Engineer: Which surface of the target does this binder cover?

Analyst: A mostly helical face of Csm2, a CRISPR system Cms protein, where aromatic side chains lie among charged ones. Every structure and binding outcome here is computed, with nothing measured in an assay.

Engineer: The target sequence, possibly just one domain, is MMNGRQEKFKKIKELKKLIDQHKGLEHINLKELLKPEGGFAKEIVREAGLTISQLRKIFAEFKAIYHKYNKNPDEAKYQMYKLYPLIQYQINRDVIEKEFGYLIFSILDSLDSNPTEQNFKRTMDFMEALVAYAKTKA

The starting nanobody is QVKLEESGGGLVQAGGSLRLSCAASGRTSSIFMIGWFRQTPGKERELVAAIFIKINRTHYADSVKGRFTISRDNAKSTVYLQMNSLKPEDTAVYYCAAYVKRERAFYWGPGTQVTVSS

Numbering runs sequentially along each chain, without an antibody scheme. For the first design, is binding tighter or looser with serine in place of the binder's Tyr99?

Analyst: Much looser, by prediction. Tyr99, in the CDR3 loop, rests against the target's Tyr84 and Phe105 and hydrogen-bonds to Asp109. Serine keeps a hydroxyl but probably lacks the reach, and no reliable pose emerges.

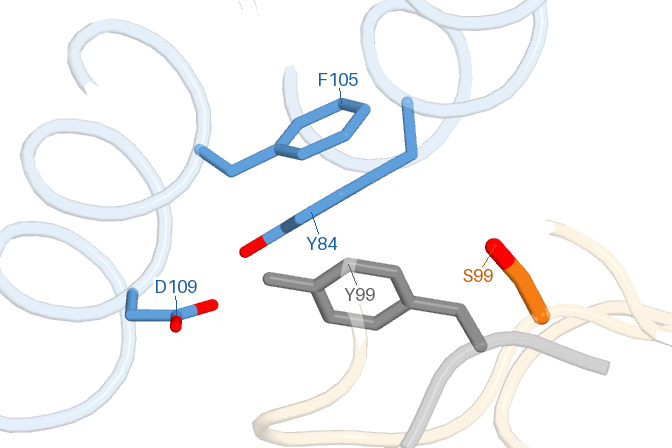
Serine in place of Tyr99 near the target's Tyr84, Phe105 and Asp109, with the old side chain gray, the new one orange and target residues blue. Here and below, any dashes link polar atoms that lie close in one sampled model; the text follows the consensus of the predictions, so the two can differ.

Engineer: How would binding shift with lysine in place of the binder's Phe106?

Analyst: It would likely weaken sharply. This CDR3 ring lies against the target's Tyr84, Gln88 and Phe105. Lysine brings a charge to a largely aromatic patch, and the binder's placement becomes uncertain.

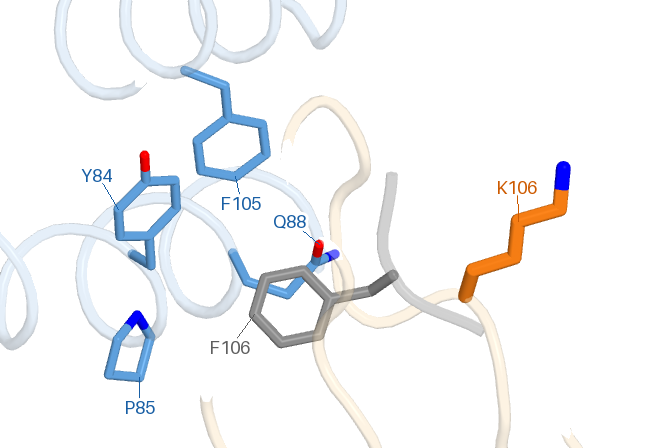
Lysine in place of Phe106, with the target's Tyr84, Gln88 and Phe105.

Engineer: Classify proline in place of the binder's Tyr99: affinity-enhancing, affinity-reducing or neutral?

Analyst: Strongly affinity-reducing in the prediction, with no dependable pose. Proline cannot supply tyrosine's hydrogen bond to the target's Asp109, probably falls short of Tyr84 and Phe105, and may strain the backbone.

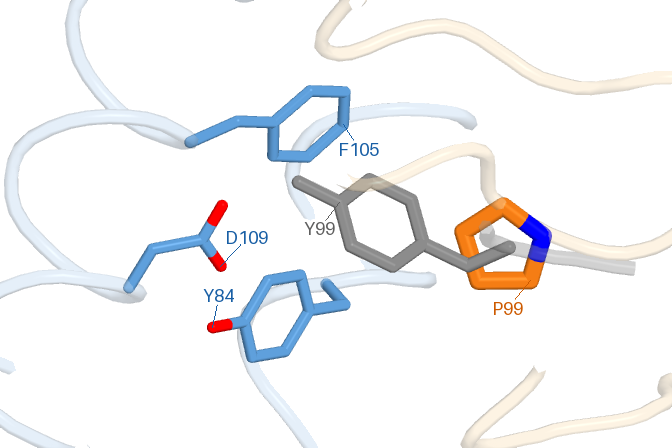
Proline in place of Tyr99, laid onto the earlier pose, with the target's Tyr84, Phe105 and Asp109.

Engineer: Does asparagine in place of the binder's Tyr99 hurt or help?

Analyst: It hurts predicted binding badly, leaving the complex poorly defined. Asparagine can donate hydrogen bonds, but seems too short to cover the target's Tyr84 and Phe105 and reach Asp109 as tyrosine does.

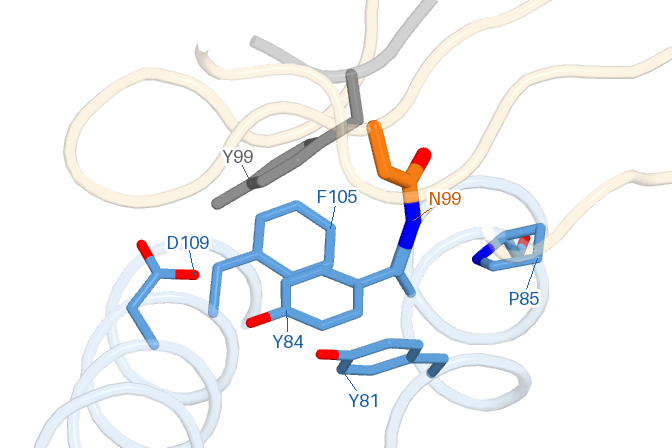
Asparagine in place of Tyr99, with the target's Tyr84, Phe105 and Asp109.

Engineer: Does arginine in place of the binder's Tyr99 reduce affinity?

Analyst: No, it raises predicted affinity, and this design becomes the running best. Arginine keeps the contacts with the target's Tyr84 and Phe105 and forms a salt bridge to Asp109 where tyrosine has a hydrogen bond. Length combined with a positive tip plausibly explains the gain.

The loop's other contacts change too. The binder's Arg102 gains a backbone hydrogen bond to Asp109, and its Arg104 and Ala105 settle against the target's Tyr102. Arg104 gives up its packing with Ser106 and its salt bridges to Asp20 and Asp109.

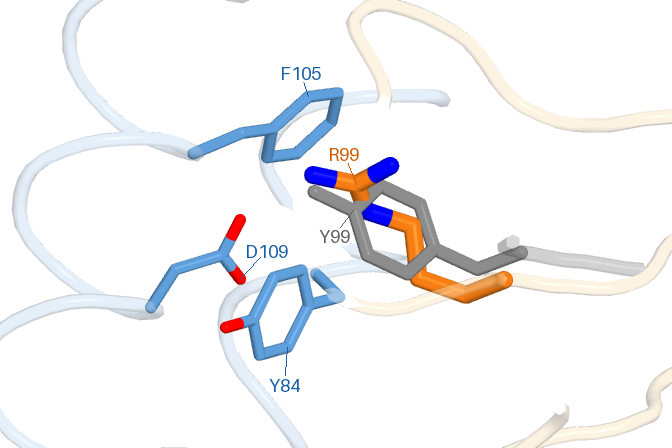
Arginine in place of Tyr99, with the target's Tyr84, Phe105 and Asp109.

Engineer: With Arg99 carried forward, tighter or looser after phenylalanine in place of the binder's Arg104?

Analyst: Far looser in the model, which finds no convincing pose. This CDR3 arginine now just leans on the target's Tyr102, a contact that hardly explains such a loss. Its charge may still matter near the acidic Asp20 and Asp109.

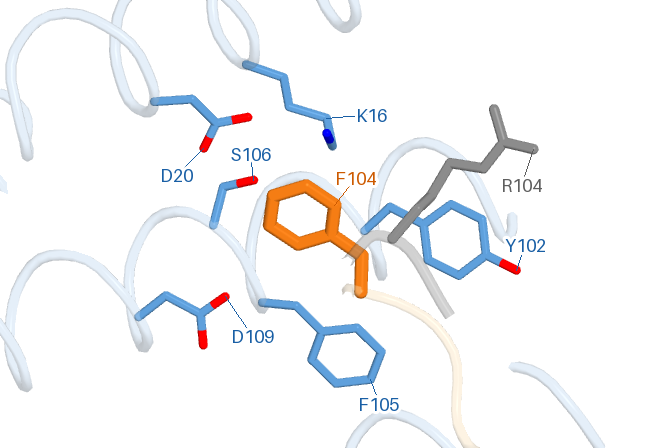
Phenylalanine in place of Arg104, with the target's Asp20, Tyr102 and Asp109.

Engineer: How would binding shift with glutamine in place of the binder's Phe52?

Analyst: It would probably weaken greatly. Phe52, in CDR2, nestles among the target's Tyr78, Tyr81, Lys82 and Pro85. A flexible polar amide presumably fills that space poorly, and the binder has no clear position.

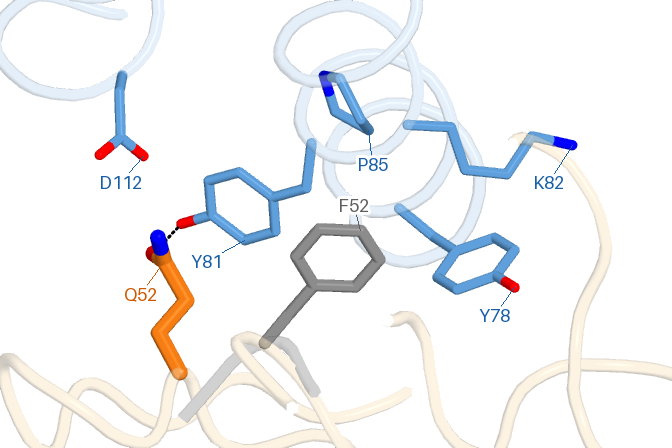
Glutamine in place of Phe52, with the target's Tyr78, Tyr81, Lys82 and Pro85.

Engineer: How would you classify asparagine in place of the binder's Phe106?

Analyst: As heavily affinity-reducing, by computation, with an unreliable pose. Asparagine is uncharged yet fares poorly like lysine, suggesting that losing the ring against the target's Tyr84, Gln88 and Phe105 is itself costly.

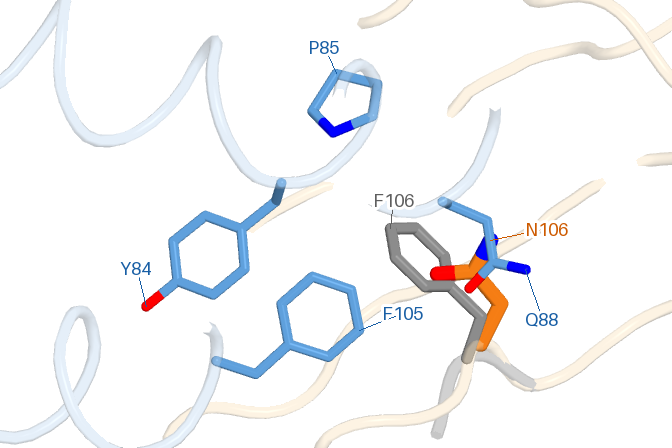
Asparagine in place of Phe106, laid onto the earlier pose, with the target's Tyr84, Gln88 and Phe105.

Engineer: Say whether tryptophan in place of the binder's Thr58 hurts or helps.

Analyst: It helps predicted binding, giving a new running best. Either residue at this CDR2 position hydrogen-bonds to the target's Tyr78 through its backbone, and the tryptophan ring makes no target contact. The binder's neighboring His59 gains packing and a hydrogen bond with Tyr78, so the benefit may be indirect, through the loop's shape.

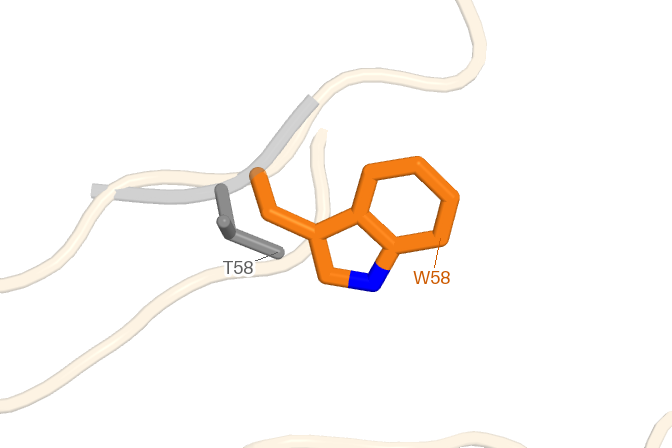
Tryptophan in place of Thr58, with no target residue close enough to be drawn.

Engineer: Keeping Arg99 and Trp58, does tyrosine in place of the binder's Ile55 reduce affinity?

Analyst: Yes, it greatly reduces predicted affinity, and no trustworthy pose remains. Ile55, in CDR2, fits against the target's Lys77, Tyr78 and Tyr81. The longer, rigid ring may crowd a space that suits a compact branched side chain.

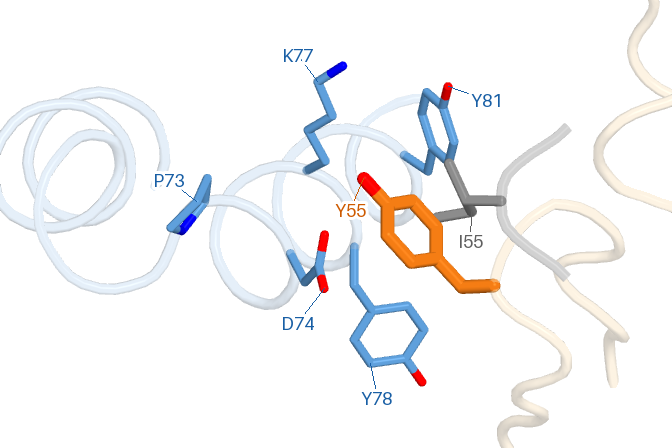
Tyrosine in place of Ile55, with the target's Lys77, Tyr78 and Tyr81.

Engineer: Tighter or looser after leucine in place of the binder's Lys54?

Analyst: Much looser, as modelled. In the running best, this CDR2 lysine touches the target's Tyr81 and forms a salt bridge with Asp112. Leucine keeps the Tyr81 contact but loses the bridge, which suggests the charge matters. The binder's His59 also stops packing against Tyr78.

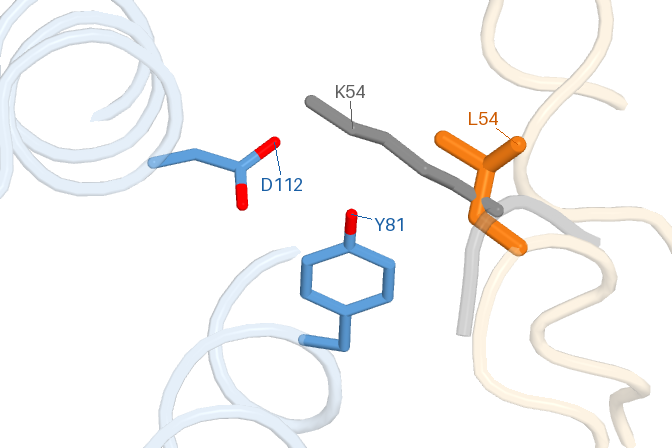
Leucine in place of Lys54, with the target's Tyr81 and Asp112.

Engineer: How would binding shift with arginine in place of the binder's Phe32?

Analyst: It would likely fall steeply, with the pose left in doubt. Phe32, in CDR1, sits against the target's Tyr81 and Tyr84. Arginine can lie along aromatic rings, but here it apparently cannot substitute for a hydrophobic ring.

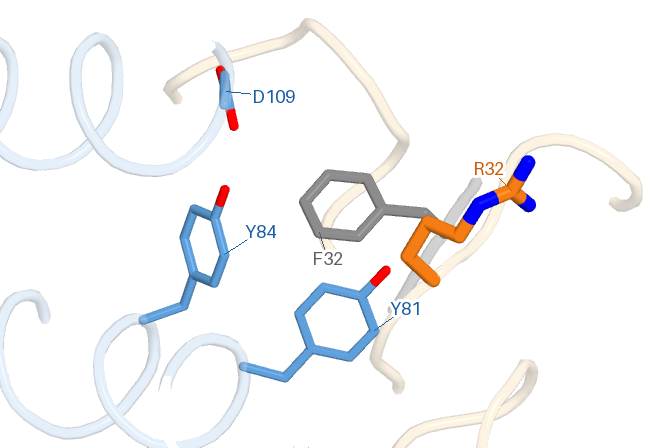
Arginine in place of Phe32, with the target's Tyr81 and Tyr84.

Engineer: Classify the design with leucine in place of the binder's Met33.

Analyst: Affinity-enhancing in the prediction, so it becomes the running best. This CDR1 methionine, initially against the target's Pro85, by now touches Tyr84, and so does leucine. The binder's Lys101 gains packing with Asp112, while His59 loses its Tyr78 contacts. These changes don't clearly explain the gain, though the less flexible leucine may fit more snugly.

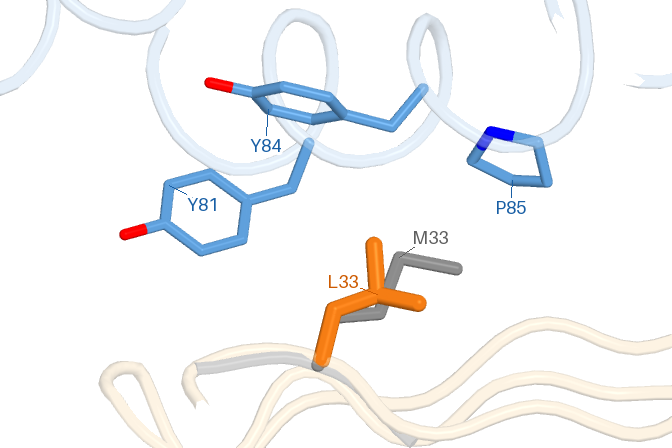
Leucine in place of Met33, with the target's Tyr81, Tyr84 and Pro85.

Engineer: With Leu33 now added, does tyrosine in place of the binder's Ile55 hurt or help?

Analyst: It again hurts predicted binding severely, and the complex is uncertain. Isoleucine still meets the target's Lys77, Tyr78 and Tyr81, so the repeated result supports a poor fit for tyrosine there.

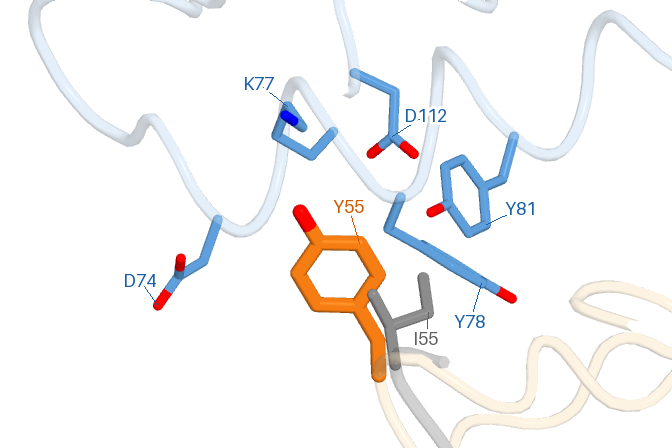
Tyrosine in place of Ile55, with the target's Lys77, Tyr78, Tyr81 and Asp112.

Engineer: Does tyrosine in place of the binder's Arg99, restoring the original residue, reduce affinity?

Analyst: Yes, predicted affinity drops a long way. Tyrosine still touches the target's Tyr84 and Phe105, but the Asp109 salt bridge reverts to a hydrogen bond. The binder also loses the contacts of Leu33 with Tyr84, Lys101's packing with Asp112, and Arg102's backbone bond to Asp109.

Its Arg104 regains Ser106 and the salt bridges to Asp20 and Asp109, evidently without compensating. Position 99 seems to organize the surrounding loop.

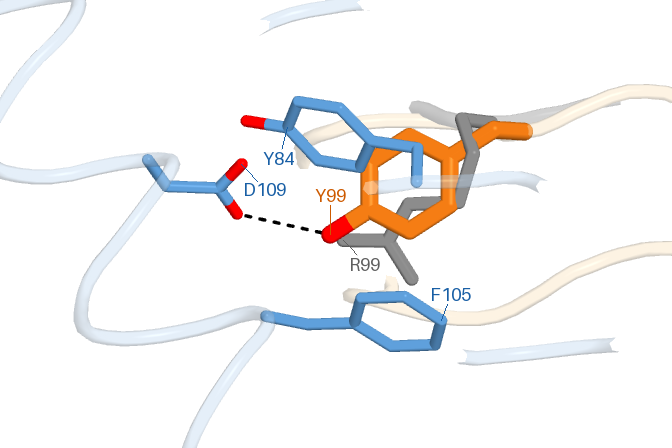
Tyrosine in place of Arg99, with the target's Tyr84, Phe105 and Asp109.

Engineer: Tighter or looser after leucine in place of the binder's Phe106?

Analyst: Far looser, by prediction, without a credible pose. With lysine and asparagine also faring poorly, hydrophobicity alone looks insufficient. The target's Tyr84, Gln88 and Phe105 seem to favor a broad, flat ring.

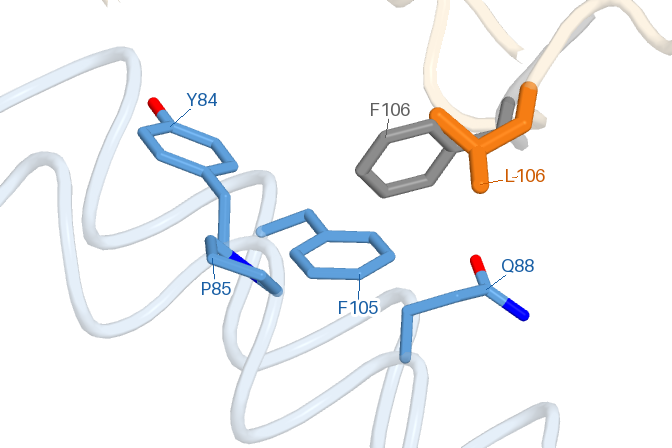
Leucine in place of Phe106, with the target's Tyr84, Gln88 and Phe105.

Engineer: How would binding shift with leucine in place of the binder's Arg57?

Analyst: It would probably weaken markedly, and the model cannot place the binder with assurance. This CDR2 arginine lies against the target's Tyr78 and forms a salt bridge with Glu75. Leucine cannot pair with that acid, a likely reason for the loss.

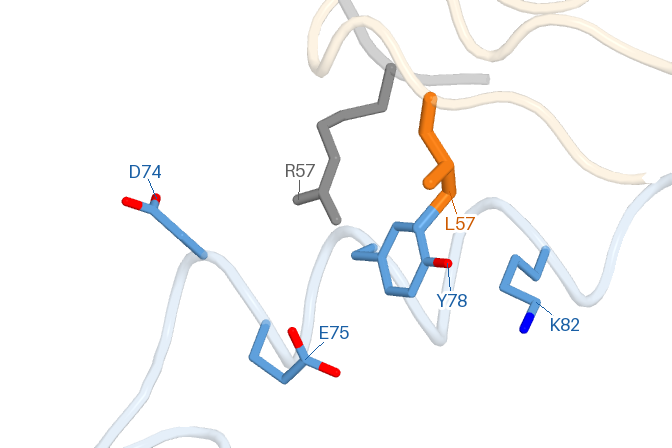
Leucine in place of Arg57, with the target's Glu75 and Tyr78.

Engineer: Which design comes out best overall?

Analyst: The one carrying the replacements Leu33, Trp58 and Arg99. It is predicted to bind far better than the start, with a confidently modelled interface. Its sequence is QVKLEESGGGLVQAGGSLRLSCAASGRTSSIFLIGWFRQTPGKERELVAAIFIKINRWHYADSVKGRFTISRDNAKSTVYLQMNSLKPEDTAVYYCAARVKRERAFYWGPGTQVTVSS

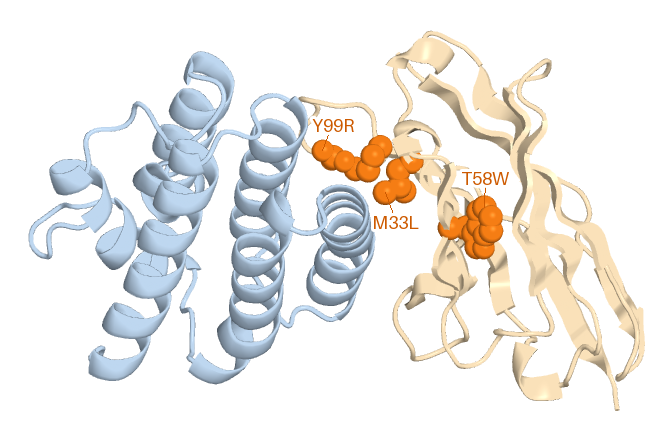
The whole final complex, with the target pale blue, the binder pale orange and the side chains that differ from the start as orange spheres.

Engineer: So what does this target want from a binder?

Analyst: The predictions favor close hydrophobic packing over the target's Tyr78, Tyr81, Tyr84 and Phe105. On the binder, that means phenylalanine at 32, 52 and 106, isoleucine at 55 and leucine at 33. Framework residues extend the contact across the target's Pro85, Gln88, Tyr89, Asn92 and Arg93, though their preferences are untested.

They also favor long, positive side chains facing the target's acids: the binder's Arg99 at Asp109, Lys54 and Lys101 at Asp112, and Arg57 at Glu75. Tryptophan at 58 and arginine at 104 are preferred for less clear reasons.

They argue against short side chains at 99, giving up the phenylalanine rings, tyrosine at 55, and hydrophobic replacements for the charges at 54, 57 and 104.